Designing a minibinder against a DUF4298 domain-containing protein

The target is a DUF4298 domain-containing protein from Pasteurellaceae.

Target sequence: MQSKIQQAQDNYGRLLELQKKLADSIKDWQEAAKLAKELETFYQQPEWIELHDNSDSYAIDTKGNFSVLSEDAIWNALWEQKELAGEVADIAINILRNK

Starting binder, our first template: SARRNYLYNLYNYVNGIAAATADGIFERGLDREEDIDFLTELVSLIRQLLKASKNDNVKEAEKIAGETLDLIAAYLASQ

The predicted pose of the binder on its target:
């Protein structure tokens, strides 16, 4: 009985720690959604193809990332955001279903 | 590139309708078993549609898009 109580206490502490991290991450989700929308708008602008074709004309500090004027950088990020959101939604719904 | 854009637009169209339907459920609250069951199947179909669309599988994407829209229509008709 003592060891079962201690394990429950330790599990509770771990759960509280994780819940705080998850709550904090909600702000990151909201910011990522905003950034993804802004990048989608940039990527879908009519001028983007010309920007891509003339990408050598621009001095861009990519800071170790792919250029947003590359064919796939924004495209891949938009799909990655959707994949992560789908995974989170599936987990969340499964938690709610267990009642 | 045209196929790629078509699939991206197909995904966003279907997901937009799905999101609007889900918003109505979230506004009511997640206390109805019917709604939780619907959302479970909806999320599963949207993830399958995403995978097919990302992988340039037009036939599969169109099949899943149709199934997703049918699920949403049946749900709304039952309300």
């Amino acid at each position: 009985m003592q060891s079962k109580i201690q394990q429950a206490q330790d599990n509770y502490g771990r759960l509280l720690e994780l819940q705080k991290k998850l709550a904090d991450s909600i702000k990151d989700w909201q910011e990522a959604a905003k950034l993804a929308k802004e990048l989608e708008t940039f990527y879908q602008q009519p001028e983007w193809i010309e920007l891509h074709d003339n990408s050598d004309s621009y001095a861009i500090d990519t800071k170790g990332n792919f250029s947003v004027l590359s064919e796939d950088a924004i495209w891949n990020a938009l799909w990655e955001q959707k994949e992560l959101a789908g995974e989170v939604a599936d987990i969340a719904i499964n938690i709610l279903r267990n009642k | 590139s045209a196929r790629r854009n078509y699939l991206y637009n197909l995904y966003n169209y279907v997901n937009g309708i799905a999101a609007a339907t889900a918003d109505g459920i979230f506004e009511r609250g997640l206390d109805r078993e019917e709604d939780i069951d619907f959302l479970t199947e909806l999320v599963s179909l949207i993830r399958q549609l995403l995978k097919a669309s990302k992988n340039d599988n037009v036939k599969e994407a169109e099949k899943i898009a149709g199934e997703t829209l049918d699920l949403i229509a049946a749900y709304l008709a039952s309300q």

All structures and binding effects here are model predictions, and experiments might show something different.

Does binding rise after the binder mutation Arg4Trp?

Prediction: No, it falls. Arg4, in the binder's first helix, hydrogen bonds to the target's Tyr43 and Glu71 backbone, forms a salt bridge with Asp72 and rests against Trp75. Tryptophan lacks the charge and branched hydrogen-bonding tip, which probably explains the loss, though the variant cannot be placed reliably on the target.

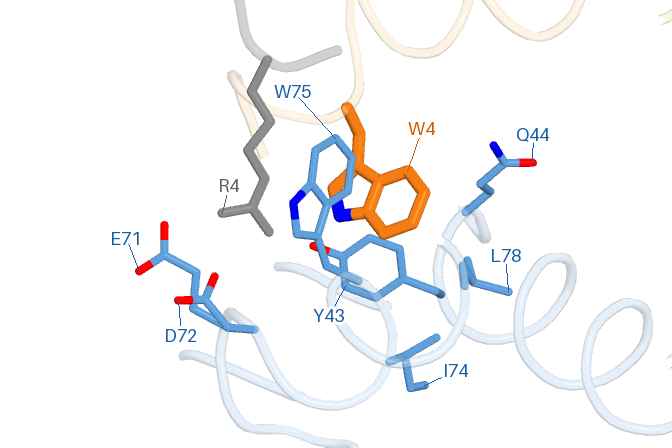
Arg4Trp laid onto the template's pose, with the old side chain gray, the new one orange and target residues, including Tyr43, Asp72 and Trp75, blue. The close-ups each come from a single predicted structure, whose polar contacts are dashed; the description keeps to bonds found in a majority of the models.

After Arg4Met and Asp31Met together, does binding go down?

Prediction: Yes, it goes down. No trustworthy complex emerges. The binder's loop residue Asp31 only grazes target Lys99, so suspicion falls on position 4, where methionine is long and flexible but cannot replace arginine's polar bonds.

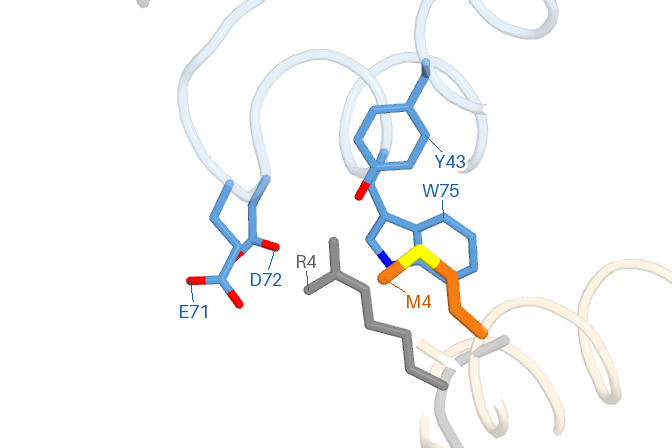
Arg4Met with target Tyr43, Glu71, Asp72 and Trp75.

If the Tyr8Leu variant were built, would it beat the template at binding?

Prediction: Most likely, yes, and by a wide margin. In the first helix, Tyr8 hydrogen bonds to target Glu40 and lies against Trp75, Leu78, Trp79 and Lys82. Leucine keeps the three hydrophobic partners and trades the others for Tyr43 and Gln44.

Nearby, binder Leu7 now meets target Trp75, while binder Asn9 and Asn12 hydrogen bond to target Gln44 and Glu40, respectively. The smaller side chain seems to let this helix settle more snugly, outweighing some packing lost along the second helix. This variant becomes the template.

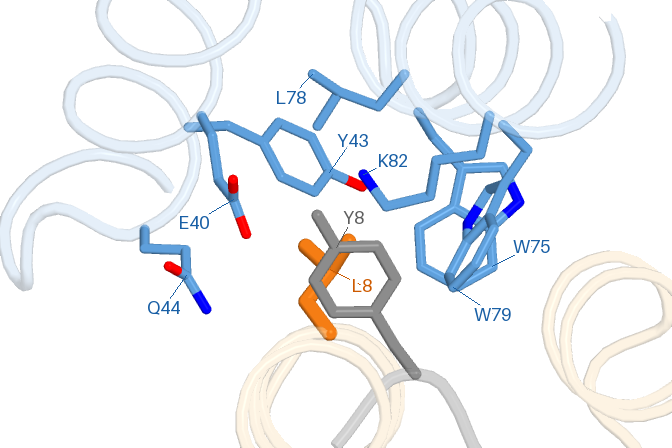
Tyr8Leu with target residues including Glu40, Tyr43, Gln44, Trp75, Leu78 and Trp79.

How does a variant with Arg4Leu and Leu50Asp fare against the template?

Prediction: It fares far worse. Leu4 still touches target Trp75 but makes none of arginine's polar bonds. In the second helix, Asp50 stays against target Trp79 and Lys82 and adds a hydrogen bond to the Glu83 backbone, yet brings negative charge near that acidic residue. Either mutation could contribute.

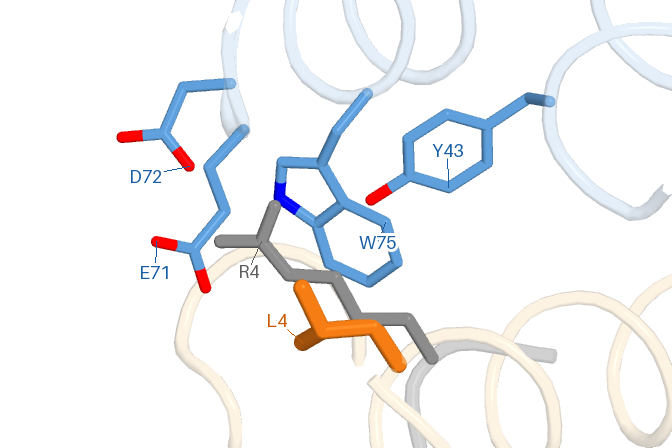
Arg4Leu with target Tyr43, Glu71, Asp72 and Trp75.

Is Arg4Thr with Asn9Ser an upgrade for binding?

Prediction: No, it is a steep downgrade. The variant has no dependable bound arrangement. Both new side chains are shorter, so plausibly Thr4 cannot rebuild the network around target Asp72, and Ser9 may fall short of target Gln44.

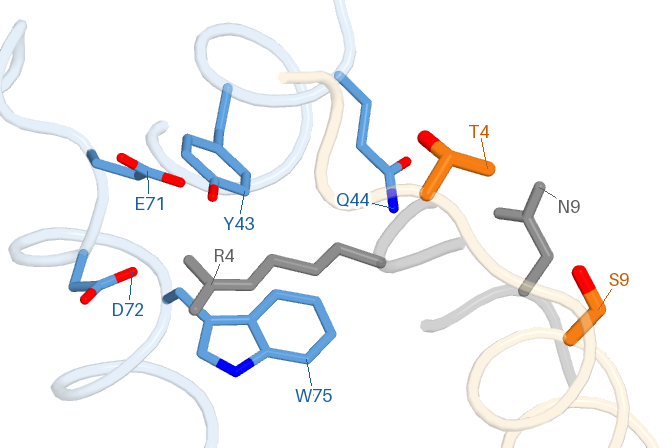
Arg4Thr and Asn9Ser with target Tyr43, Gln44, Glu71, Asp72 and Trp75.

Would you expect Leu50Glu with Ser53Thr to loosen the binder's hold?

Prediction: Yes, it loosens. Glu50 keeps leucine's contacts with target Trp79 and Lys82, and Thr53, a helical turn away, adds target Trp75 to serine's contact with Trp79. These contacts do not explain the decline, though partly burying a charge against tryptophan may be costly.

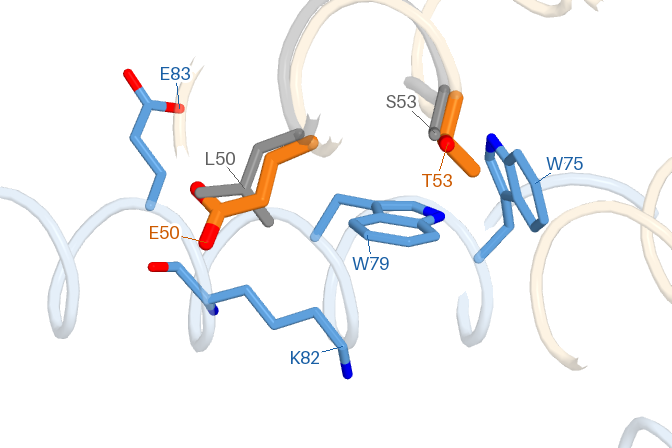
Leu50Glu and Ser53Thr with target Trp75, Trp79, Lys82 and Glu83.

Does binding rise after Tyr11Ile?

Prediction: No, it falls. From the first helix, Tyr11 covers target Trp79 and Lys82, whereas isoleucine reaches only Trp79. The broad ring appears better suited to spanning the tryptophan and the lysine's hydrocarbon stem.

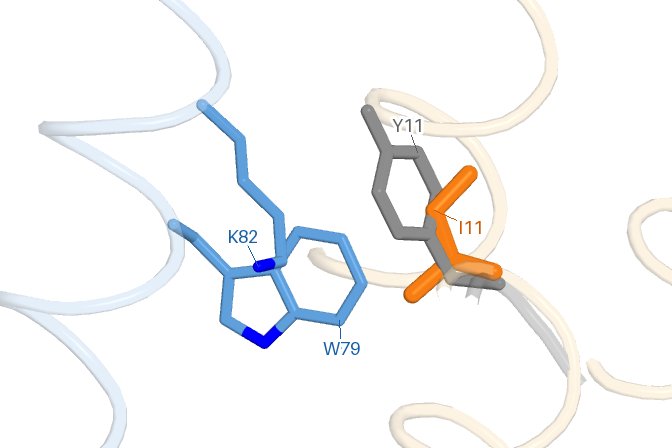
Tyr11Ile with target Trp79 and Lys82.

After Asn5Tyr and Leu50Tyr, does binding go down?

Prediction: Yes, it goes down. Asn5, in the first helix, only brushes target Tyr43 and Gln44, while Tyr5 presses against Gln44. Tyr50 adds target Glu83 to the existing Trp79 and Lys82 contacts. Added contact need not mean a better fit, and either ring may be too bulky.

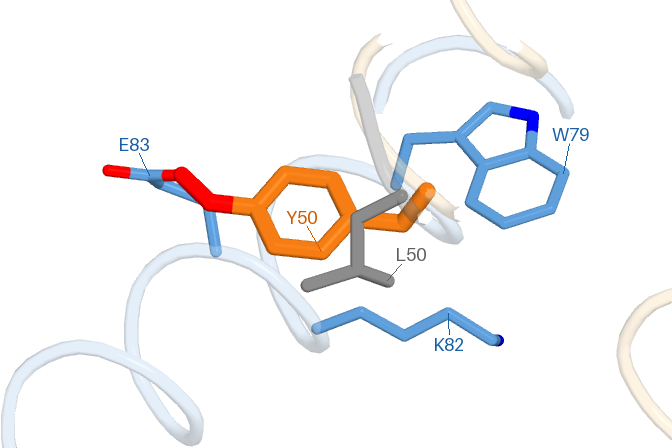
Leu50Tyr with target Trp79, Lys82 and Glu83.

If the Ile36Glu variant were built, would it outdo the template?

Prediction: Probably not; they would be about even. Both side chains lie against target Arg97 from the second helix. Glutamate gains a salt bridge to it, but the binder's backbone hydrogen bond to that arginine disappears, and the two effects may cancel. The template keeps Ile36.

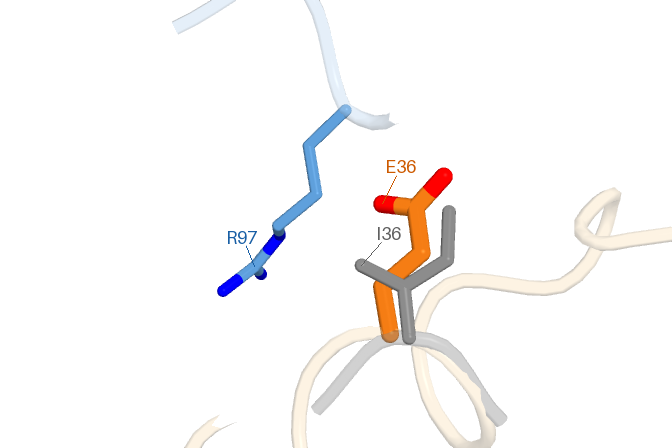
Ile36Glu with target Arg97.

How does a variant with Arg4Ile and Leu30Phe fare?

Prediction: It fares far worse than the template. Its position on the target is too uncertain to read contacts from. Isoleucine cannot supply Arg4's polar bonds, a likely cause, although phenylalanine might also disturb the loop where binder Leu30 meets target Leu96.

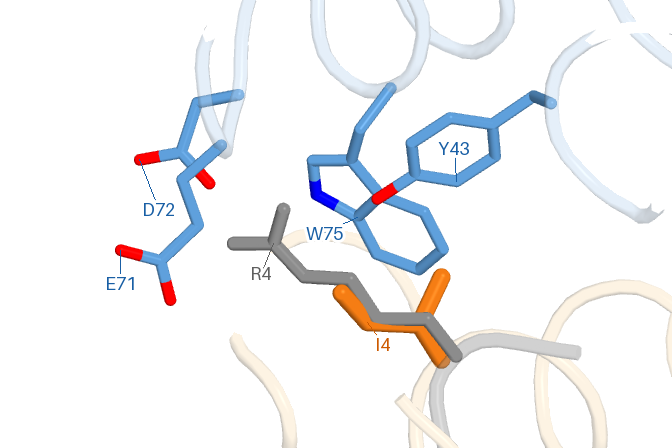
Arg4Ile with target Tyr43, Glu71, Asp72 and Trp75.

Is Lys54Arg an upgrade over the template?

Prediction: No, it is a sideways move. In the second helix, either residue leans on target Trp79 and pairs with Glu83. Arginine adds a salt bridge to target Glu80, perhaps worth little because water competes for surface charges. Lys54 stays.

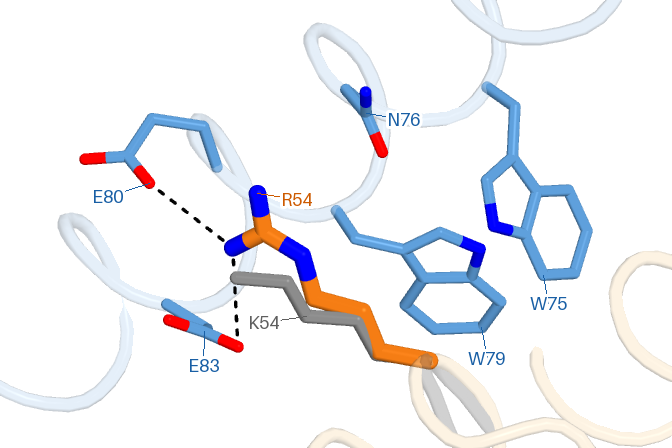
Lys54Arg with target residues including Trp79, Glu80 and Glu83.

Would you expect Asn5Leu to loosen the hold?

Prediction: Yes, it loosens. Leucine sits against target Gln44, where asparagine merely skims Gln44 and Tyr43, so the contacts offer no clear reason. Together with the Asn5Tyr variant, this suggests that a small polar residue suits the position.

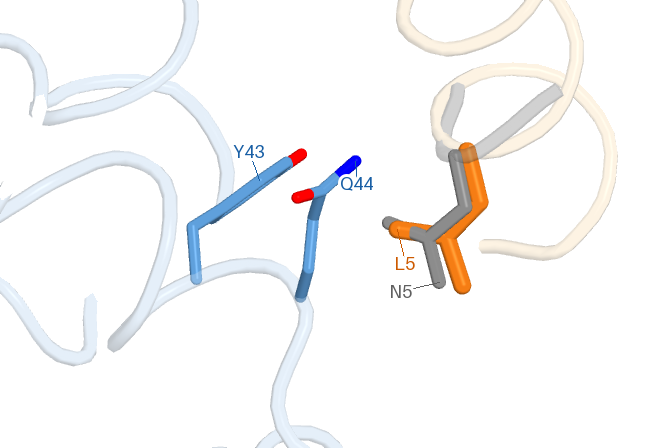
Asn5Leu with target Tyr43 and Gln44.

Does binding rise after Thr40Asp and Leu50Asn?

Prediction: Yes, it rises. In the second helix, Asp40 replaces threonine's hydrogen bond to target Arg97 with a salt bridge and touches Ile93, though it approaches the like-charged Asp90. Asn50 stays on target Trp79 and swaps packing against Lys82 for a hydrogen bond to its backbone. Binder Lys54 loses its salt bridge to target Glu83. The new bonds may outweigh these costs, but neither mutation can be credited alone. Both enter the template.

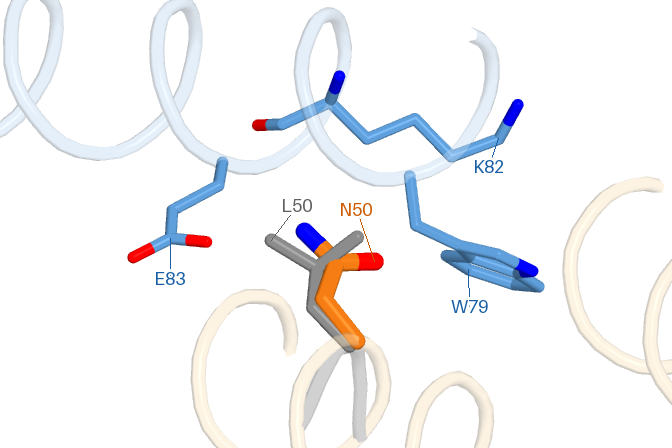
Leu50Asn with target Trp79, Lys82 and Glu83.

After Asn9Val and Asp37Glu, does binding go down?

Prediction: Yes, it goes down. Val9 loses asparagine's hydrogen bond to target Gln44 and hardly reaches that residue. In the second helix, Glu37 preserves the salt bridge to target Arg97, against which binder Asp40 now also rests. The missing hydrogen bond seems the likelier cause.

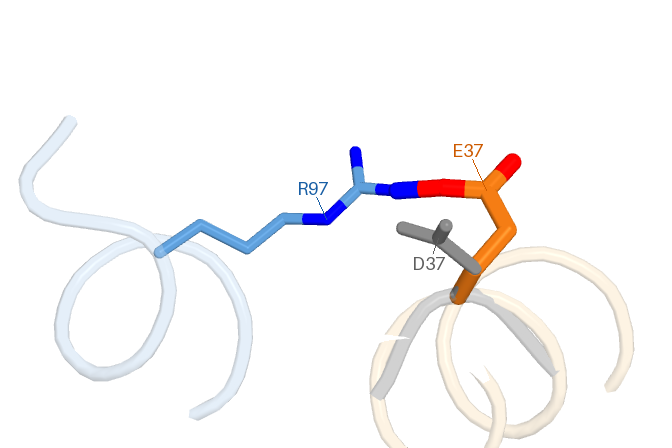
Asp37Glu with target Arg97.

If a variant with Ile36Phe and Asn50Ile were built, would it beat the template?

Prediction: Most likely, yes. Phe36 extends the packing from target Arg97 to Leu96, and its backbone hydrogen bonds to Arg97. Ile50 gives up asparagine's hydrogen bond but lies across target Trp79, Lys82 and Glu83. Binder Leu39 takes over from Asp40 against target Ile93, and binder Lys54 regains its salt bridge to target Glu83. Fuller nonpolar coverage along the second helix may be responsible, with each mutation's share unknown. Both join the template.

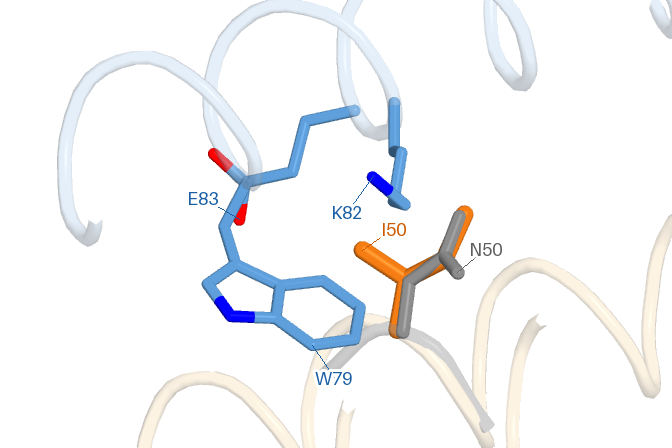
Asn50Ile with target Trp79, Lys82 and Glu83.

How does a variant with Leu7Gly and Leu39Asn fare?

Prediction: It fares far worse. No reliable placement on the target is found. In the template, Leu7 touches target Trp75 and Leu39 touches target Ile93. Glycine removes a side chain and tends to destabilize helices, while asparagine is polar, so both packing and folding may suffer.

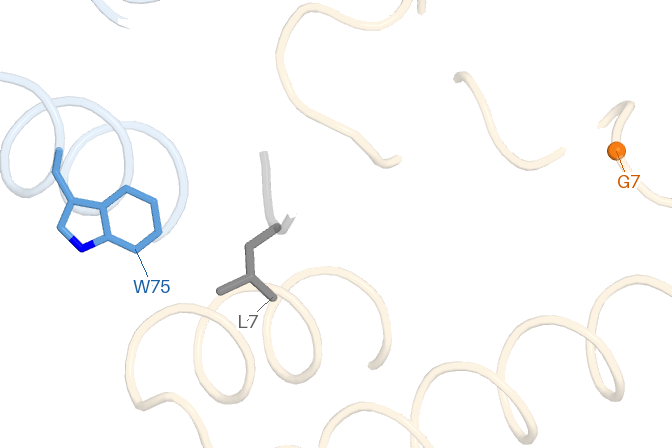
Leu7Gly laid onto the template's pose, with target Trp75.

Is Val43Arg with Ile50Met an upgrade?

Prediction: No, it is a downgrade. In the second helix, Val43 nestles against target Ala89, Asp90 and Ile93. Arginine abandons that packing for a salt bridge to Asp90 and a hydrogen bond to the Gly86 backbone. Binder Phe36 replaces Leu39 on target Ile93, and binder Arg47 leaves target Gly86. Since Met50 keeps isoleucine's partners, losing valine's compact fit is the more plausible cause.

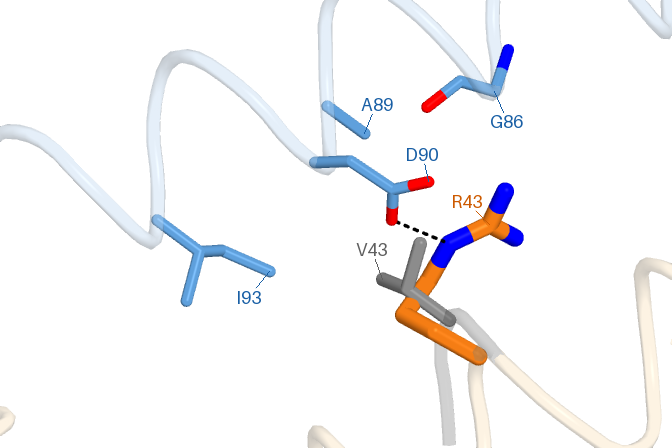
Val43Arg with target Gly86, Ala89, Asp90 and Ile93.

Would you expect Asp37Glu alone to loosen the hold?

Prediction: No, the hold is about unchanged. The salt bridge to target Arg97 fades to a glancing contact, and binder Phe36 loses its backbone hydrogen bond there, suggesting that these bonds contribute little. This also points toward Asn9Val as the problem in the earlier pair, although the template differed. Asp37 stays.

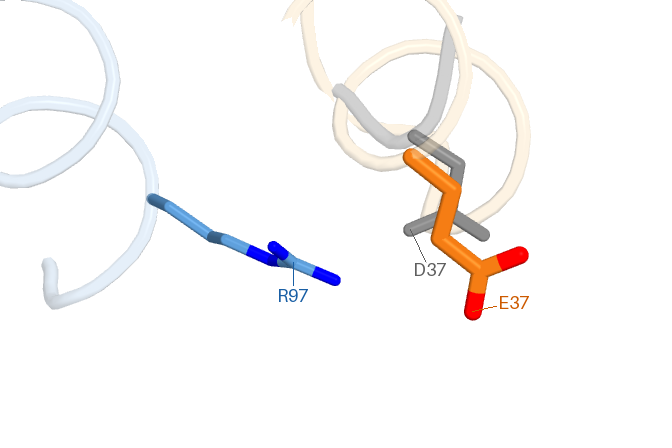
Asp37Glu beside target Arg97.

The best design overall carries Tyr8Leu, Ile36Phe, Thr40Asp and Leu50Ile, the last by way of asparagine, and is predicted to bind far better than the start.

Final sequence: SARRNYLLNLYNYVNGIAAATADGIFERGLDREEDFDFLDELVSLIRQLIKASKNDNVKEAEKIAGETLDLIAAYLASQ

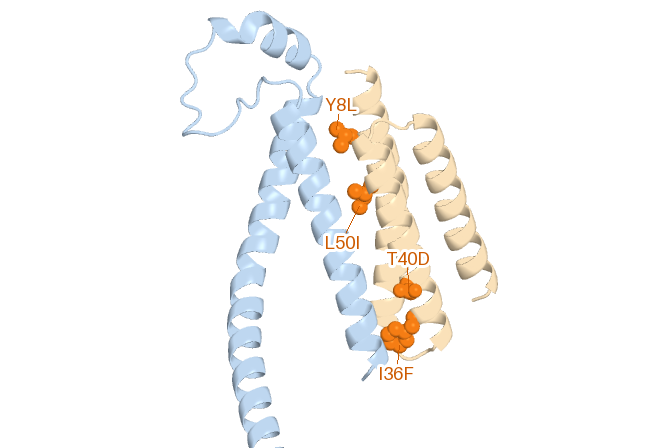
The final complex, with the target pale blue, the binder pale orange and side chains that differ from the start as orange spheres.

What, then, does this target want? On the binder's first helix, the predictions favor arginine at position 4 for target Tyr43, Glu71 and Asp72, and leucine at position 8 for the hydrophobic patch of Trp75, Leu78 and Trp79. Binder Leu7 and Tyr11 extend that packing, while Asn9 and Asn12 supply flanking hydrogen bonds.

On the second helix, they favor nonpolar Phe36, Leu39 and Val43 along the target's stretch from Ala89 to Arg97, and Ile50 against target Trp79, though the evidence comes from paired mutations. Charges complete the modelled interface, with binder Arg47 and Lys54 meeting target Asp90 and Glu83, and acidic residues near target Arg97.

The predictions argue against replacing binder Arg4, shrinking Tyr11 to isoleucine or putting a large hydrophobic residue at position 5. Less certainly, they disfavor removing Leu7 and Leu39, or placing an acid at 50 or arginine at 43. An extra salt bridge alone brings no clear predicted gain.